The target was an SH2 domain-containing protein from Brugia timori.

Target sequence: MSRDETDALLNARGVNGDYLVRDSESNPGDYSISLKAAGRNKHFWVQVDTTNKSFKIGTRTFVTMDDLLKHYMASPIYTNDKTNERLFLIKPLPR

Starting nanobody (numbered sequentially along the chain): QVQLQESGGGLVQAGGSLRLSCAASGITLSYYILAWYRQTPGKQRERIAIIYTDGSTNYVDSVKGRFTISRDDAKNTMYLQMNSLIPEDTAVYYCNLNDARLMEDKPFWGRGTQVTVSS

In silico complex, binder last:
């Protein structure tokens, strides 16, 4: 599923905070977390480290994708200091 | 406006060496995680080397011990030293930059440089 297809799906079916995990189109071999947000949706780079069998995002490393997702349900995955916008993963987009 | 200029590609005999460069403008390279990808016709681009802001690196097995990624943040340039080249290394090589300060999936890509390794 491409970024554009994901944006269309999130906009048609999602509410703010709904997310999905997809293959990254922009960084082949990695994943992207796509998050429904007010205004533009956000797409986050999750780097697959095949050597250490781990996932990296920002400055953090997680052993599993599930641990990564749980962390960003409790901590903001996106902040904008100019607008004070803080976004969390809330739930997976329903199928 | 961000611009990436790859150079150093060309034709080389098997066993030879090449050094690729990716010069960046419009950004400060020290903030970026840097990678080299390569692509043969009809296949997806493959990441072959990555270097993080702290200088740590990872390589795919097919290039380990032969290729070395490096960065010179003062010159806003990254490099790929390719030694012991084999015909299977023939591909278009692309530089890839991801802003380490941002978690968003918005890389910059170079235009690519052709490397051809003759037998």
């Amino acid at each position: 599923m491409s970024r554009d297809e994901t944006d269309a799906l999130l906009n048609a079916r999602g509410v703010n905070g709904d997310y999905l995990v997809r293959d990254s189109e922009s960084n082949p071999g990695d994943y992207s977390i796509s998050l429904k947000a007010a205004g533009r949706n956000k797409h986050f780079w999750v780097q697959v480290d095949t050597t250490n069998k781990s996932f990296k995002i920002g400055t953090r490393t997680f052993v599993t994708m599930d641990d990564l997702l749980k962390h960003y349900m409790a901590s903001p995955i996106y902040t904008n200091d100019k607008t004070n916008e803080r976004l969390f993963l809330i739930k997976p987009l329903p199928r | 406006q961000v611009q990436l200029q790859e150079s150093g590609g060309g034709l080389v005999q098997a066993g030879g060496s090449l050094r690729l460069s990716c010069a960046a403008s419009g950004i400060t390279l020290s903030y970026y995680i840097l990678a080299w990808y390569r692509q043969t016709p009809g296949k997806q681009r493959e990441r072959i080397a990555i270097i993080y802001t702290d200088g740590s690196t990872n390589y795919v097995d097919s290039v380990k011990g032969r290729f070395t990624i490096s960065r010179d943040d003062a010159k806003n340039t990254m490099y790929l030293q390719m030694n012991s080249l084999i015909p299977e290394d023939t591909a278009v090589y692309y530089c890839n930059l991801n802003d380490a300060r941002l978690m968003e999936d918005k890389p910059f890509w170079g235009r690519g440089t052709q490397v051809t390794v003759s037998s």

All structures and outcomes here came from computational prediction and evaluation of the interface, not from experiment.

## Candidate 1: position 98

Leucine in place of Asn98, in the binder's CDR3, ranked far worse than the starting design. The asparagine had hydrogen-bonded to target Asn27 and lain against Trp45. Leucine's side chain cannot form that bond, which may be why the complex could no longer be modelled reliably.

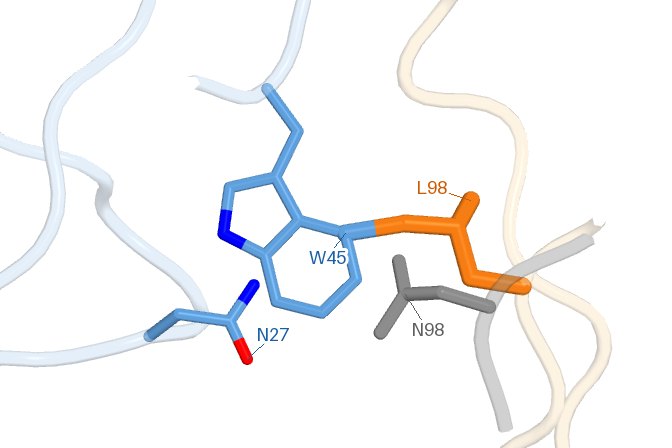
Leucine in place of Asn98 near target Asn27 and Trp45, with the old side chain gray, the new one orange and target residues blue. In every panel, a dashed line is a polar contact in that particular model; the discussion ignores those that don't recur across predictions.

## Candidate 2: position 50

The calculation strongly disfavored leucine in place of Ile50, in CDR2. The isoleucine had only grazed target Gln47, yet its isomer yielded no trustworthy binding arrangement. So little contact cannot explain the result; side-chain shape may have mattered within the nanobody itself.

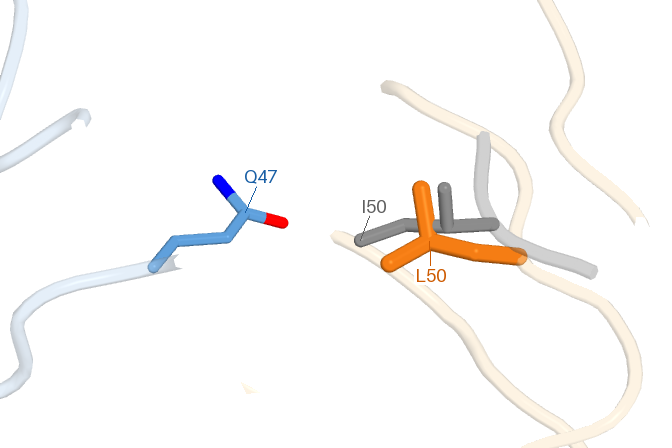
Leucine in place of Ile50, with target Gln47.

## Candidate 3: position 107

Glycine in place of Pro107, in CDR3, was predicted to weaken binding greatly. Proline had rested against target Ser26 and Asn27, and without it the binder's placement became uncertain. Glycine has no side chain to offer that surface and may also have loosened the loop.

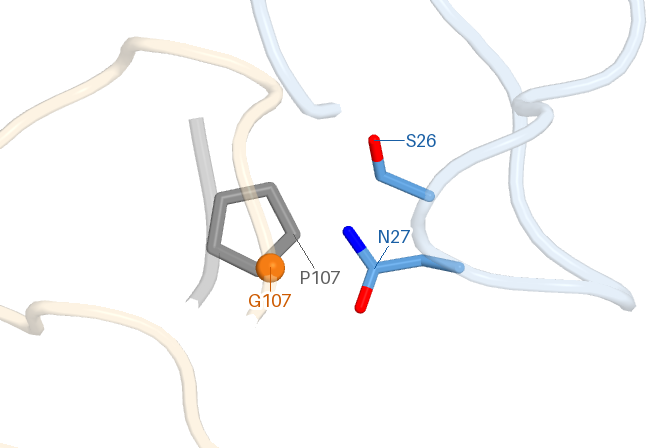
Glycine in place of Pro107, with target Ser26 and Asn27.

## Candidate 4: position 106

With glycine in place of Lys106, also in CDR3, the modelled interaction got much weaker. The lysine had sat near the like charge of target Arg40, but removing it this way left no reliable model of the complex. Extra backbone flexibility perhaps outweighed any electrostatic relief.

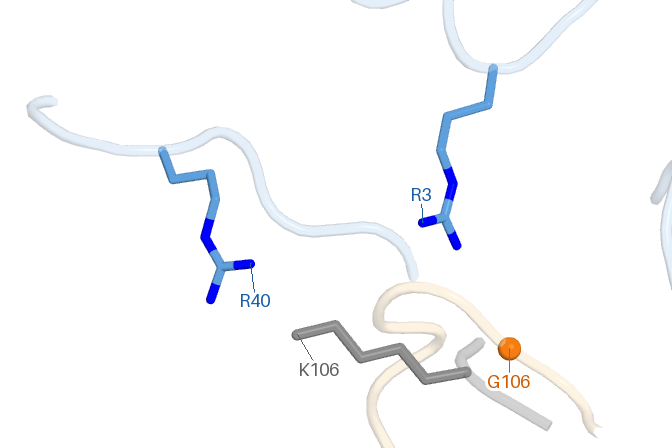
Glycine in place of Lys106, with target Arg3 and Arg40.

## Candidate 5: position 52

Glutamine in place of Tyr52, in CDR2, ranked better and became the baseline. Tyrosine had pressed against target Gln47 and Lys56 and hydrogen-bonded to both. Glutamine kept only the bond to Gln47, while binder Ile50 settled against that same residue. A slimmer polar side chain may have allowed a closer fit.

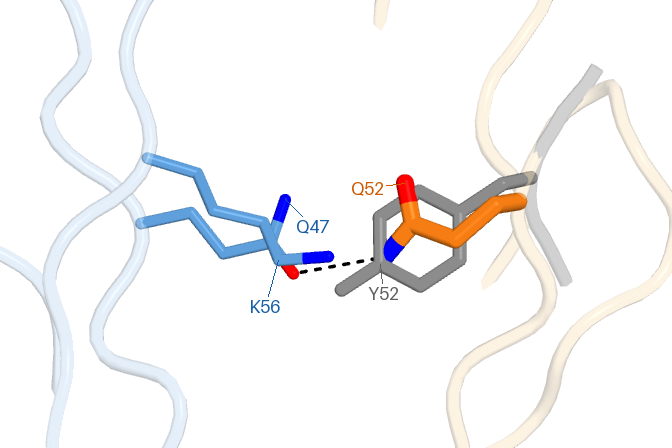
Glutamine in place of Tyr52, with target Gln47 and Lys56.

## Candidate 6: position 107

Alanine in place of Pro107 was favored by the calculation and joined Gln52 in the baseline. Alanine still touched target Ser26, though no longer Asn27. Nearby, binder Asp105 gained a backbone hydrogen bond to Ser26 and contact with Ser32, while binder Met103 traded target Tyr72 for Phe44. Alanine plausibly let the loop reseat without becoming as flexible as it would with glycine.

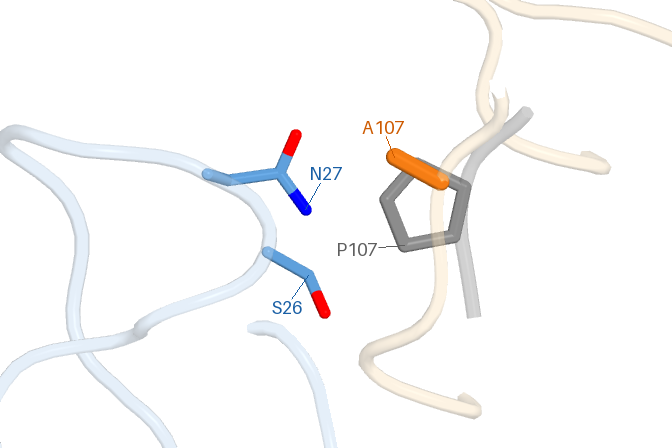
Alanine in place of Pro107, with target Ser26 and Asn27.

## Candidate 7: position 107

Arginine in place of Ala107 ranked far below the baseline. It only brushed target Ser26, Asn27 and Trp45, and the nanobody shifted. In the binder's framework, Tyr37 lost its hold on target Pro28, and Arg47 its hydrogen bond to the Val48 backbone; both bonded to Asn27 instead. The site seemed too tight for a long, charged residue.

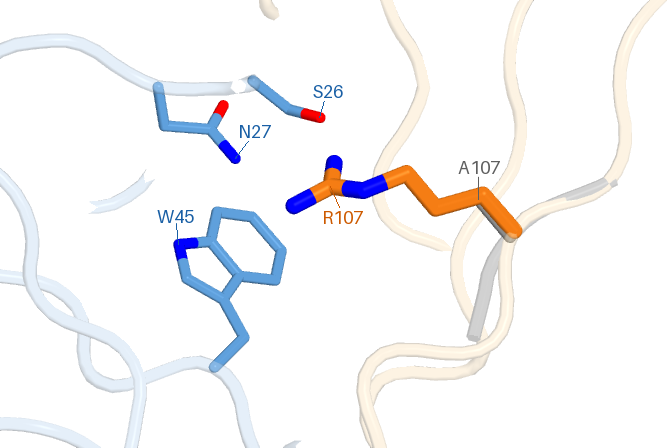
Arginine in place of Ala107 near target Ser26, Asn27 and Trp45, with the old binder overlaid on the new pose.

## Candidate 8: position 103

Aspartate in place of Met103, in CDR3, made the modelled interaction much weaker. Methionine had nestled against target Phe44, Ile57 and Gly58, its backbone hydrogen-bonded to that of Trp45. Aspartate instead formed a salt bridge with Arg40, touched Lys42, Phe44 and Tyr78, and paired its backbone with His43.

Binder Glu104 also bridged to Arg40, but binder Tyr37, Ile50 and Asn58 all lost interactions. The charge apparently drew the loop out of register, and the salt bridges did not compensate.

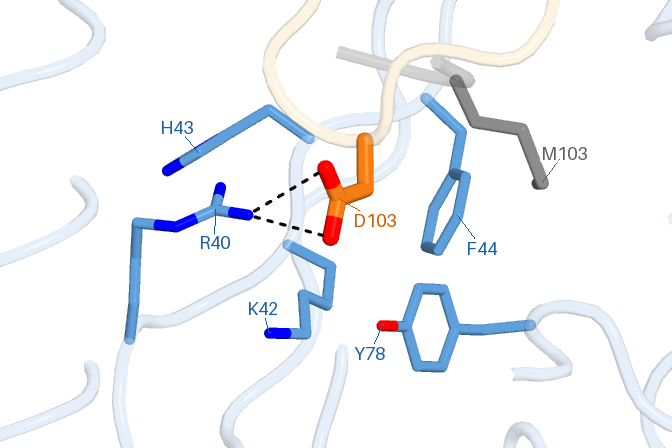
Aspartate in place of Met103 near target Arg40, Lys42, His43, Phe44 and Tyr78, with the old binder overlaid on the new pose.

## Candidate 9: position 105

Glutamate in place of Asp105, in CDR3, ranked about level with the baseline and was not kept. Aspartate had hydrogen-bonded to target Ser24, Asn27 and Ser32 and, through its backbone, to Ser26 and His43. The longer glutamate reached Arg22 for a salt bridge but gave up the bonds to Asn27 and Ser26. Elsewhere, binder Glu104 gained a salt bridge to target Arg40, and binder Asn58 lost its bond to Asp49. The changes seemed to cancel.

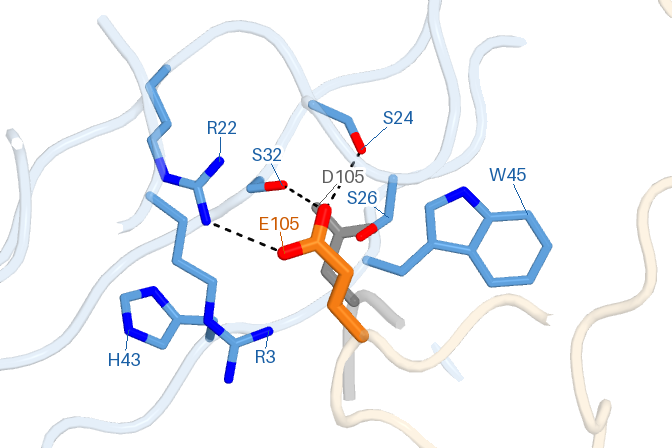
Glutamate in place of Asp105, with target Arg3, Arg22, Ser24, Ser26, Ser32, His43 and Trp45.

## Candidate 10: position 105

Arginine in place of Asp105 was heavily disfavored, and no dependable complex emerged. The mutation put a bulky positive group where a carboxylate had accepted hydrogen bonds, close to target Arg22. SH2 domains typically hold phosphotyrosine in an arginine-containing pocket, which would fit a preference for an acid here.

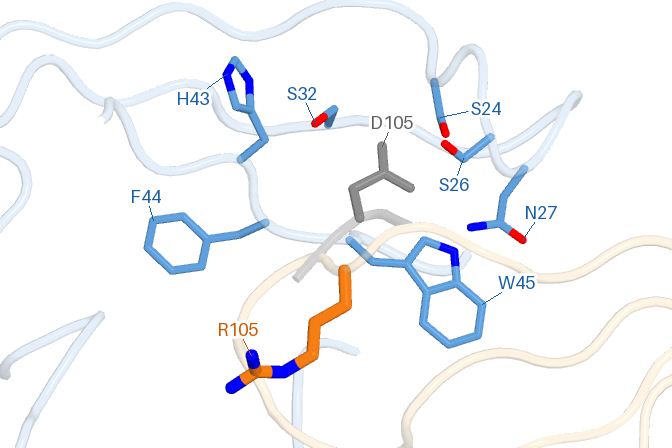
Arginine in place of Asp105, overlaid on the earlier pose, with target Ser24, Ser26, Asn27, Ser32, His43, Phe44 and Trp45.

## Candidate 11: position 106

Asparagine in place of Lys106 left predicted binding essentially unchanged, so lysine stayed. Both residues just skimmed target Ser26. Binder Gln52 picked up a hydrogen bond to target Lys56, and binder Met103 swapped Phe44 for Tyr72, without net benefit. The charge thus appeared dispensable, suggesting that glycine's earlier penalty arose from the backbone.

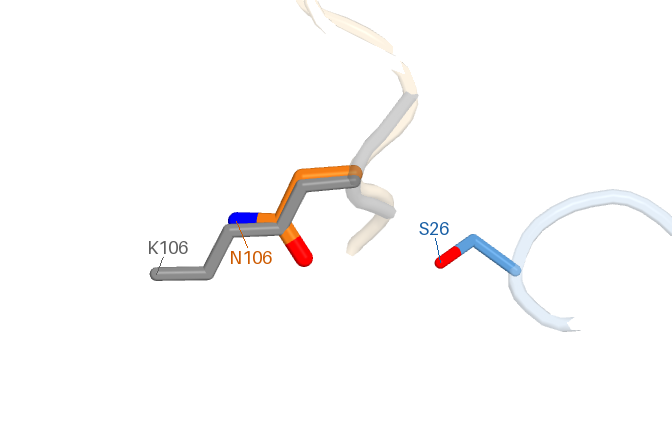
Asparagine in place of Lys106, with target Ser26.

## Candidate 12: position 52

Phenylalanine in place of Gln52 ranked worse. The ring lay against target Gln47 but could not hydrogen-bond to it, and binder Ile50 lost its snug contact there. With tyrosine also behind glutamine, the position seemed to suit a polar, nonaromatic side chain.

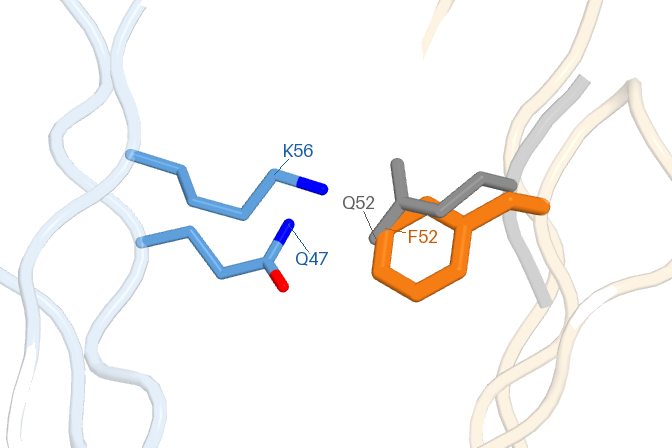
Phenylalanine in place of Gln52, with target Gln47 and Lys56.

## Candidate 13: position 103

Glycine in place of Met103 was predicted to weaken binding. The backbone pairing with target Trp45 survived, but the contacts with Phe44, Ile57 and Gly58 vanished. The penalty was smaller than aspartate's, suggesting that leaving this hydrophobic patch uncovered cost less than introducing a charge.

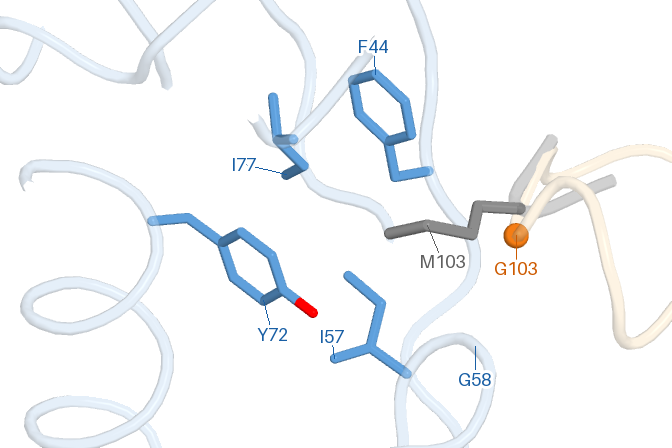
Glycine in place of Met103, with target Phe44, Ile57, Gly58, Tyr72 and Ile77.

## Candidate 14: position 50

The calculation disfavored valine in place of Ile50. Isoleucine had fitted against target Gln47, which the shorter valine hardly reached. Valine's milder penalty, compared with leucine's on the starting design, hinted that both length and branching at the beta carbon mattered.

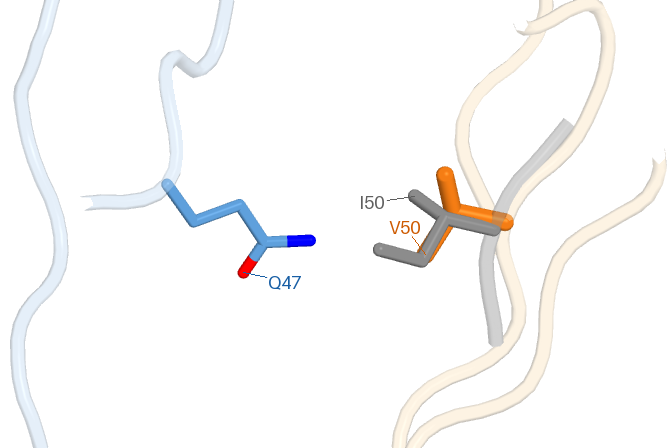
Valine in place of Ile50, with target Gln47.

## Candidate 15: position 33

Leucine in place of Ile33, in CDR1, ranked far worse. Both residues leaned on target Trp45, but with leucine, binder Ile50 and Gln52 lost their interactions with target Gln47, and binder Asp105 lost its backbone bond to Ser26. Binder Met103 regained target Tyr72. Leucine's different branching probably unsettled its neighbors.

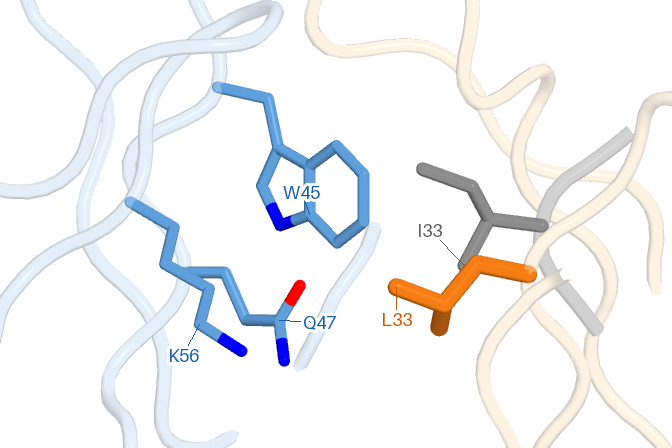
Leucine in place of Ile33, with target Trp45, Gln47 and Lys56.

## Candidate 16: position 33

Valine in place of Ile33 made no appreciable difference to the ranking and was not adopted. It kept the contact with target Trp45. Valine shares isoleucine's beta branching, so shape appeared more important here than size.

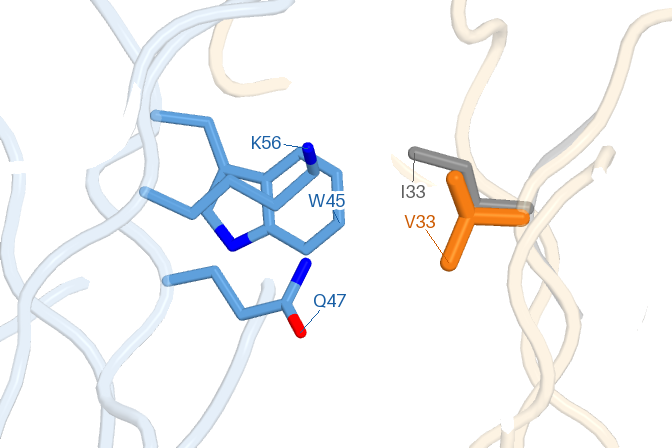
Valine in place of Ile33, with target Trp45, Gln47 and Lys56.

## The resulting design

Candidate 6 was the best overall, with glutamine in place of Tyr52 and alanine in place of Pro107. It ranked far better than the starting design, although its predicted interface was only moderately confident.

Final sequence: QVQLQESGGGLVQAGGSLRLSCAASGITLSYYILAWYRQTPGKQRERIAIIQTDGSTNYVDSVKGRFTISRDDAKNTMYLQMNSLIPEDTAVYYCNLNDARLMEDKAFWGRGTQVTVSS

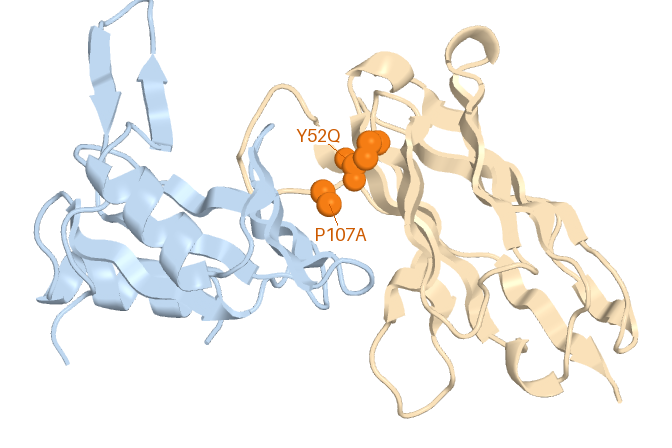
The whole final complex, with the target pale blue, the binder pale orange and side chains that differ from the start as orange spheres.

## What the predictions favored

In CDR3, the predictions favored an acid at binder position 105, either aspartate or glutamate, among target Ser24, Ser32 and His43. They preferred hydrophobic Met103 against target Phe44, Ile57 and Gly58, polar Asn98 facing target Asn27, and a small alanine at 107 beside target Ser26. Position 106 tolerated lysine or asparagine.

In CDR1 and CDR2, they favored a beta-branched residue at 33 against target Trp45, and isoleucine at 50 with glutamine at 52 around target Gln47. Binder Tyr37, Arg47, Asn58, Tyr59, Asn96 and Trp109 also contacted the target but were never varied.

The mutations to avoid, by these predictions, were glycine at 103, 106 or 107; leucine at 33, 50 or 98; arginine at 105 or 107; aspartate at 103; valine at 50; and an aromatic ring at 52.